# Designing an antibody Fv against a CobW C-terminal domain

The target is the CobW C-terminal domain of human zinc-regulated GTPase metalloprotein activator 1B.

Target sequence: IVTITFEVPGNAKEEHLNMFIQNLLWEKNVRNKDNHCMEVIRLKGLVSIKDKSQQVIVQGVHELYDLEETPVSWKDDTERTNRLVLLGRNLDKDILKQLFIATV

Starting Fv, numbered sequentially along each chain: VH: QVQLVQSGAEVKKPGSSVKVSCKASGGTYSKTLTSWVRQAPGQGLEYLGYILLLVGRTNYNEKFKGRVTITADKSTSTAYMELSSLRSEDTAVYYCARTLFGFSVSGPRTDVWGQGTMVTVSS VL: DVVMTQSPLSLPVTLGQPASISCRSSQSLDDDLGFAFLNWFQQRPGQSPRRLIYKGHRRASGVPDRFSGSGSGTDFTLKISRVEAEDVGVYYCMQELDLPPTFGQGTKLEIK

All structures here are modeled, and the effects on binding are estimates that no experiment has tested.

## 1. VH V105L and S106G

Would VH V105L with S106G hurt the binder's grip on the target? Yes, it is predicted to weaken binding.

These CDR-H3 substitutions lengthen a hydrophobic side chain and loosen the neighboring backbone. Neither design has a reliable pose, so contacts cannot explain the loss. The starting design remains the current lead.

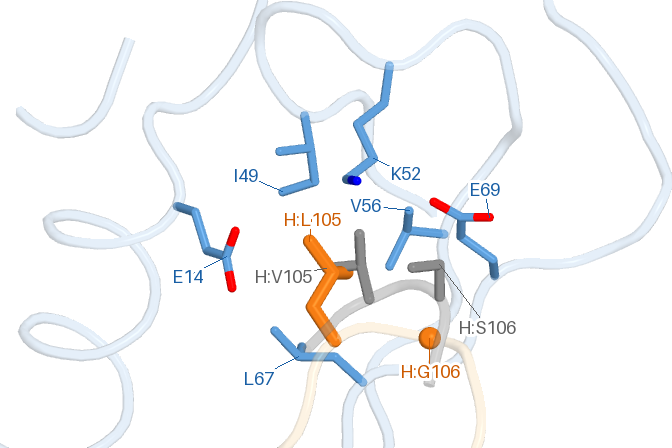
VH V105L and S106G near target Glu14, Val56 and Leu67, with old side chains gray, new ones orange and target residues blue. In every panel, a dashed line is a polar contact in that particular model; the description keeps to bonds found in a majority of the models.

## 2. VH V55K and T99L

Would VH V55K with T99L bind any differently from the current lead? No, essentially no differently in the prediction.

CDR-H2 gains a positive charge and CDR-H3 trades a hydroxyl for hydrophobic bulk, but the binder's placement stays uncertain. Neither substitution is kept.

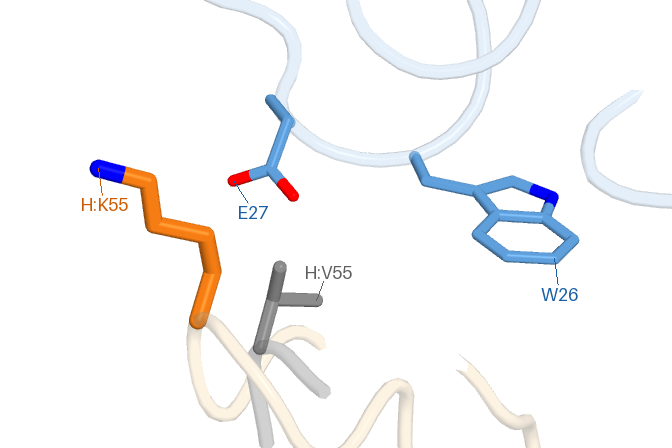
VH V55K beside target Trp26 and Glu27.

## 3. VH L33I, S106G and G107Y

Could VH L33I, S106G and G107Y boost affinity? No, predicted binding stays level.

A side-chain branch moves in CDR-H1, while CDR-H3 shifts its glycine and gains an aromatic ring. No dependable pose emerges, and the current lead stands.

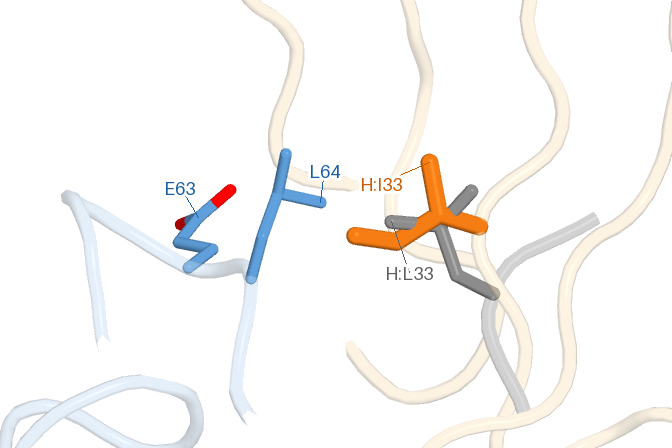
VH L33I beside target Glu63 and Leu64.

## 4. VL L33Y, F37S and K55H

What happens if we go with VL L33Y, F37S and K55H? Predicted binding gets weaker.

CDR-L1 gains one ring and loses another, and CDR-L2 gives up a positive charge. Without a trustworthy pose the cause is unclear, and all three are dropped.

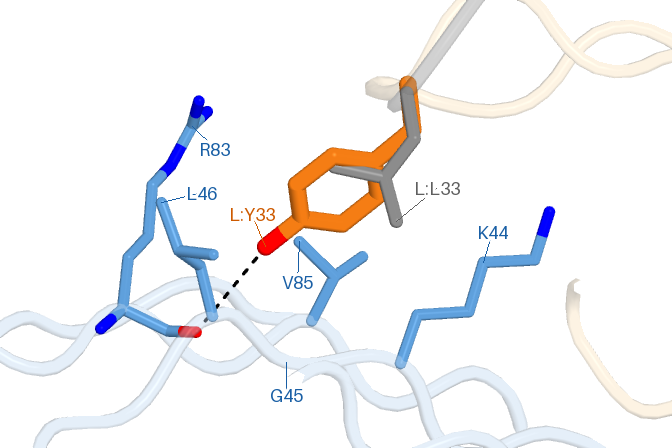
VL L33Y near target Lys44, Gly45 and Leu46, with the old binder overlaid on the new pose.

## 5. VH R57I with VL R58N and E96M

Would VH R57I with VL R58N and E96M hurt the grip? Yes, binding is expected to weaken.

The substitutions remove charges from CDR-H2, CDR-L2 and CDR-L3. Those charges may be useful, but the placement is too uncertain to identify partners. The variant is set aside.

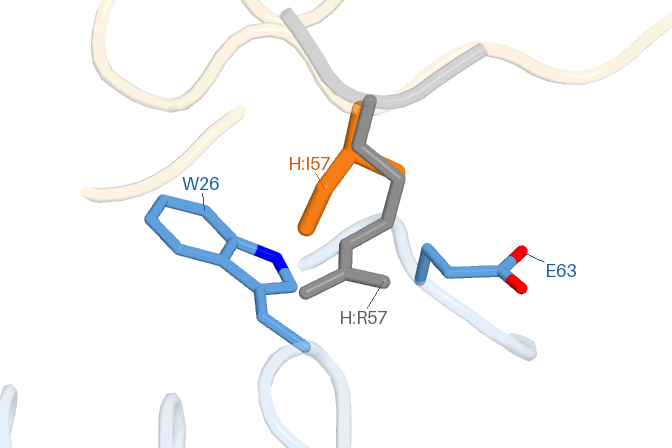
VH R57I near target Trp26 and Glu63, with the old binder overlaid on the new pose.

## 6. VH K31N with VL F37Y

Would VH K31N with VL F37Y change how well the Fv binds? No, modeled binding is essentially the same.

A neutral amide replaces a CDR-H1 charge, and a CDR-L1 ring gains a hydroxyl. The pose remains unresolved, and neither is adopted.

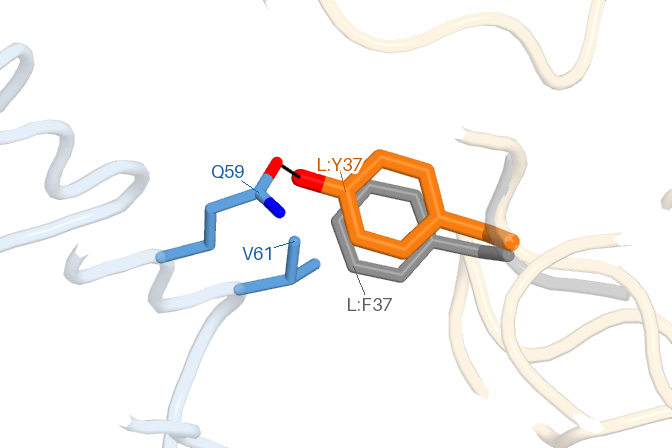
VL F37Y beside target Gln59 and Val61.

## 7. VH R109Y with VL F37Y

Could VH R109Y with VL F37Y raise affinity? No, it is expected to stay level.

The same added hydroxyl now accompanies a charged-to-aromatic swap in CDR-H3. Contacts still cannot be assigned, and the current lead is unchanged.

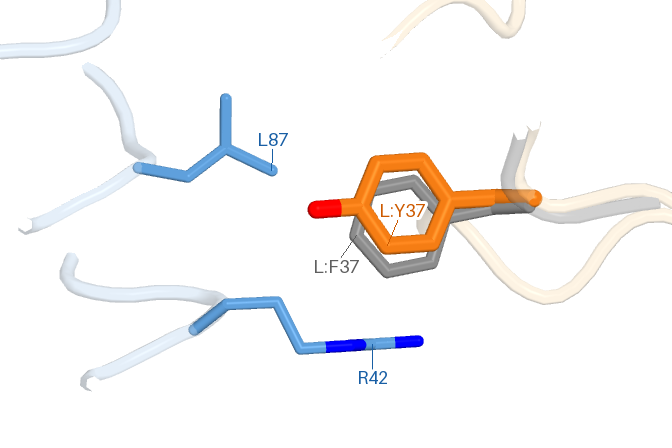
VL F37Y near target Arg42 and Leu87, with the old binder overlaid on the new pose.

## 8. VH K31N and V105L

What happens with VH K31N and V105L together? Nothing much; computed binding is roughly unchanged.

Pairing the neutral CDR-H1 residue with the longer CDR-H3 side chain does not settle the pose, so the starting design stays.

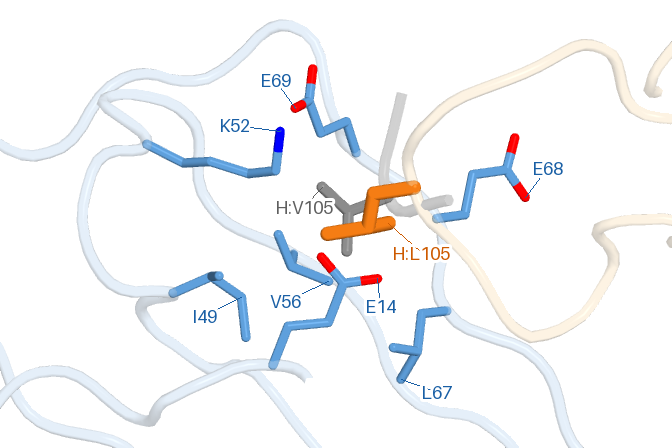
VH V105L among target Glu14, Val56, Leu67 and Glu68.

## 9. VH V55K and G102R with VL L33Y

Would VH V55K and G102R with VL L33Y hurt the grip? No, they are predicted to improve it greatly.

A credible pose appears. In CDR-H2, VH Lys55 lies against Glu27 on a target helix and forms a salt bridge that valine could not. In CDR-L1, VL Tyr33 rests on Ile57, a hydrophobic target strand residue. VH Arg102 in CDR-H3 only grazes target Asp66 and Leu67, though its charge suits this acidic stretch.

VH V55K and VL L33Y appear in earlier variants that bring no gain, so the arginine or the combination may matter. All three enter the current lead.

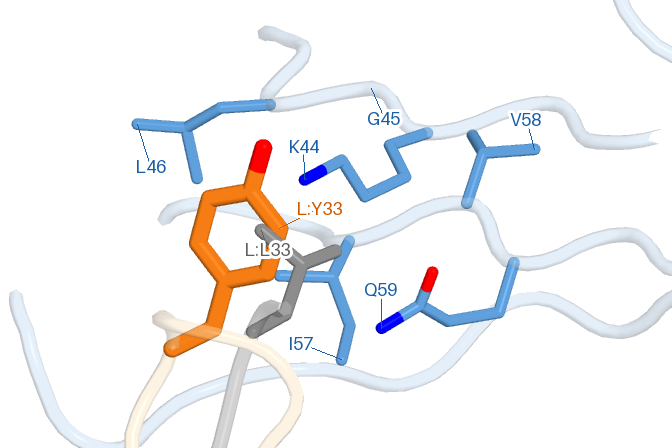
VL L33Y among target Lys44, Leu46, Ile57 and Gln59.

## 10. VH V105L with VL P101W

Would VH V105L with VL P101W bind any differently from the current lead? Yes, more strongly, by prediction.

VH Leu105 keeps valine's backbone hydrogen bond to target Glu14 and its contacts with Val56 and Leu67, and now also presses against Glu14, Ile49 and Glu68. In CDR-L3, VL Trp101 reaches target Leu64, where proline has no lasting contact.

Elsewhere, VH Lys55 meets target Trp26 and VH Phe103 meets Leu64, while VH Arg57 loses a hydrogen bond to the target backbone. Fuller hydrophobic packing plausibly explains the gain, and both substitutions carry forward.

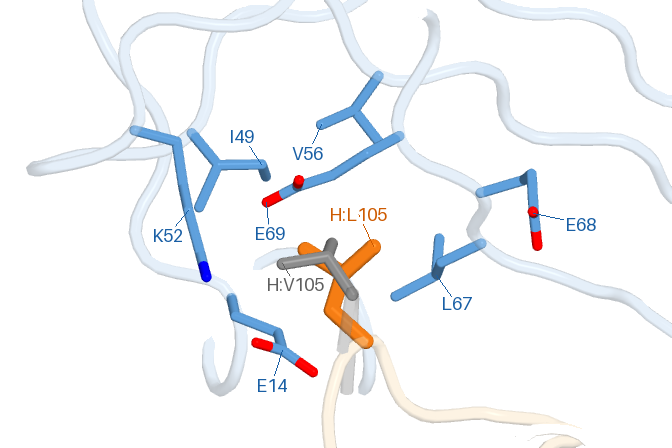
VH V105L among target Glu14, Ile49, Val56 and Leu67.

## 11. VH G107Y and R109Y

Could VH G107Y with R109Y boost affinity? No, predicted binding falls sharply.

In CDR-H3, VH Arg109 forms a salt bridge with target Glu68 and a hydrogen bond to the Leu67 backbone. Tyrosine keeps neither, and VH Arg102 also loses a salt bridge with target Asp66. VH position 107 makes no persistent contact before or after. Lost charge pairing along this acidic strand is the likeliest cause, and the variant is dropped.

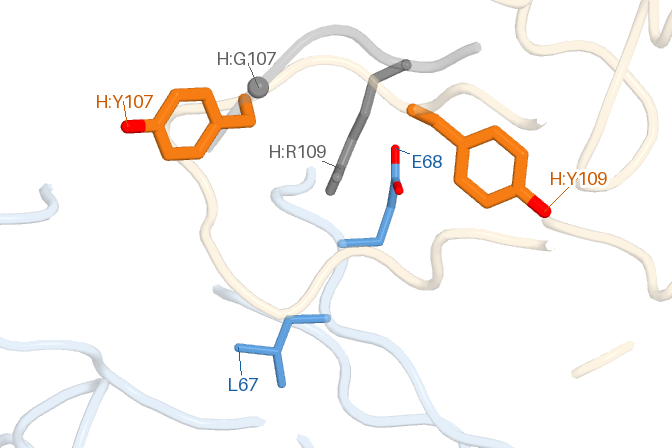
VH R109Y and G107Y with target Leu67 and Glu68.

## 12. VH F101D and F103T with VL W101I

What happens if we choose VH F101D and F103T with VL W101I? Very little; predicted binding is about the same.

In CDR-H3, VH Phe101 only brushes target Asp66, and aspartate finds no regular partner. VH Thr103 preserves phenylalanine's backbone hydrogen bond to target Asn18 and its contacts with Trp26 and Tyr65, but loses Leu64, which the smaller VL Ile101 hardly reaches.

New hydrogen bonds from VH Arg57 and Arg102 to the target backbone may offset the thinner packing. The current lead is retained.

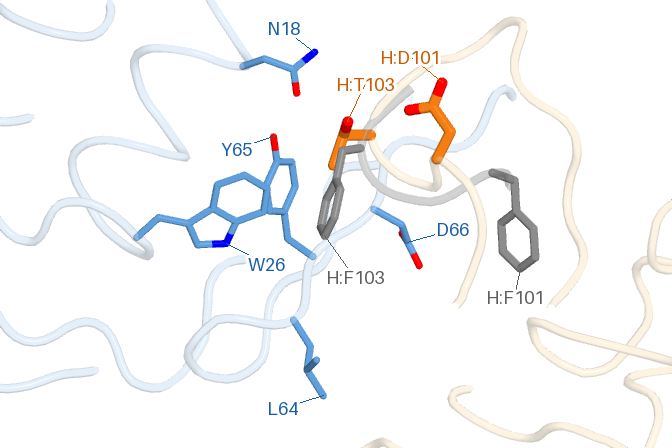
VH F103T and F101D near target Asn18, Trp26, Leu64, Tyr65 and Asp66.

## 13. VH K31N, S104P and G107Y

Would VH K31N, S104P and G107Y hurt the grip? Yes, modeled binding weakens severely.

VH Asn31 gains a contact with target Trp26 that lysine lacks. VH Pro104 loses serine's light touch on target Glu14 and Leu67, and VH Tyr107 finds no stable partner. The pose shifts, separating VH Tyr50 from target Leu64 and VH Lys55 from Trp26.

Proline restricts the backbone and may distort CDR-H3, although it is not tested alone. None of these is kept.

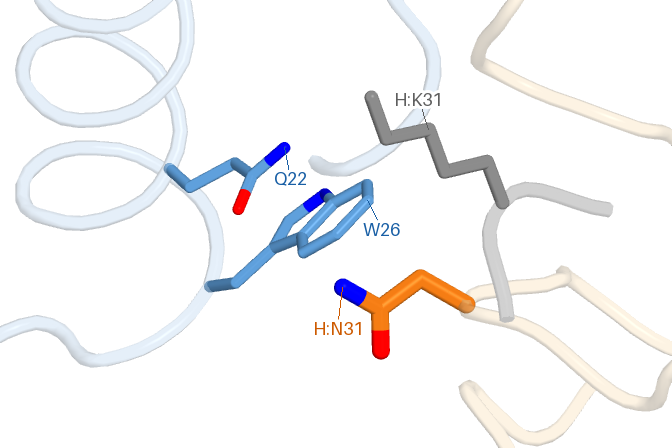
VH K31N beside target Gln22 and Trp26.

## 14. VH L33I and G107Y

Would VH L33I with G107Y bind any differently from the current lead? Yes, it is predicted to bind more strongly.

VH Ile33 sits against target Leu64, as leucine does, and VH Tyr107, like glycine, makes no lasting contact. Direct contacts therefore do not explain the gain.

A subtle rearrangement might. VH Lys31 now meets target Trp26, and VH Phe101 replaces Phe103 on target Leu64. VH Arg57 hydrogen-bonds to the target Glu27 backbone and sheds a close like-charge approach to Lys28, although VH Arg102 loses its salt bridge to target Asp66.

Both substitutions are kept. Since VH Tyr107 is tolerated here, its companions probably cause the losses in variants 11 and 13.

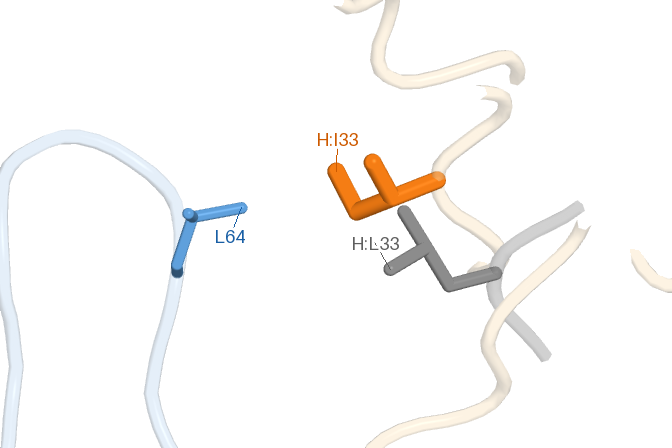
VH L33I beside target Leu64.

## What this target wants from a binder

Variant 14 is the best overall, with predicted binding far stronger than the start. It carries VH L33I, V55K, G102R, V105L and G107Y, plus VL L33Y and P101W.

Final Fv: VH: QVQLVQSGAEVKKPGSSVKVSCKASGGTYSKTITSWVRQAPGQGLEYLGYILLLKGRTNYNEKFKGRVTITADKSTSTAYMELSSLRSEDTAVYYCARTLFRFSLSYPRTDVWGQGTMVTVSS VL: DVVMTQSPLSLPVTLGQPASISCRSSQSLDDDYGFAFLNWFQQRPGQSPRRLIYKGHRRASGVPDRFSGSGSGTDFTLKISRVEAEDVGVYYCMQELDLPWTFGQGTKLEIK

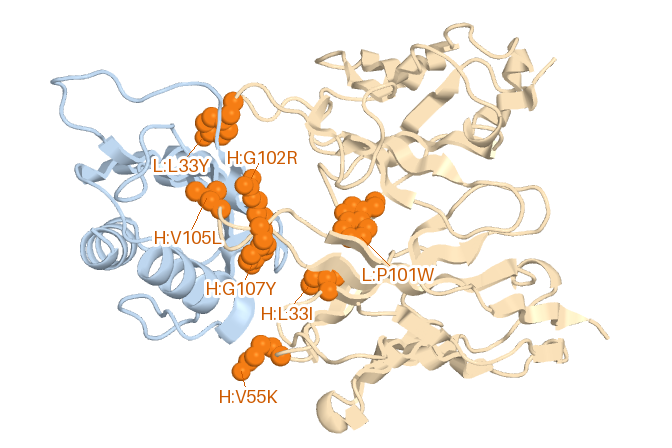
The final complex, with the target pale blue, the binder pale orange and side chains that differ from the start as orange spheres.

The predictions favor complementary charges. VH Lys55 pairs with target Glu27, VL Lys55 with Asp66, and VH Arg102 and VL Arg58 with Glu68. Conversely, VL Asp32 and Asp98 pair with target Lys44 and Arg42.

They also favor hydrophobic cover: VH Ile33, VH Tyr50 and VL Trp101 around target Leu64, VH Leu52 and Leu54 on target Trp26, VH Leu105 against target Val56 and Leu67, and VL Tyr33 and Phe35 over target Ile57. The rings at VH 101, VH 103 and VL 101 appear replaceable as a group.

Finally, the models favor a CDR-H3 whose backbone can hydrogen-bond to target Glu14, Asn18 and Leu67. By inference from combined substitutions, they disfavor proline at VH 104 and, once the pose is established, tyrosine in place of VH Arg109, even though that arginine is not among the final design's steady contacts.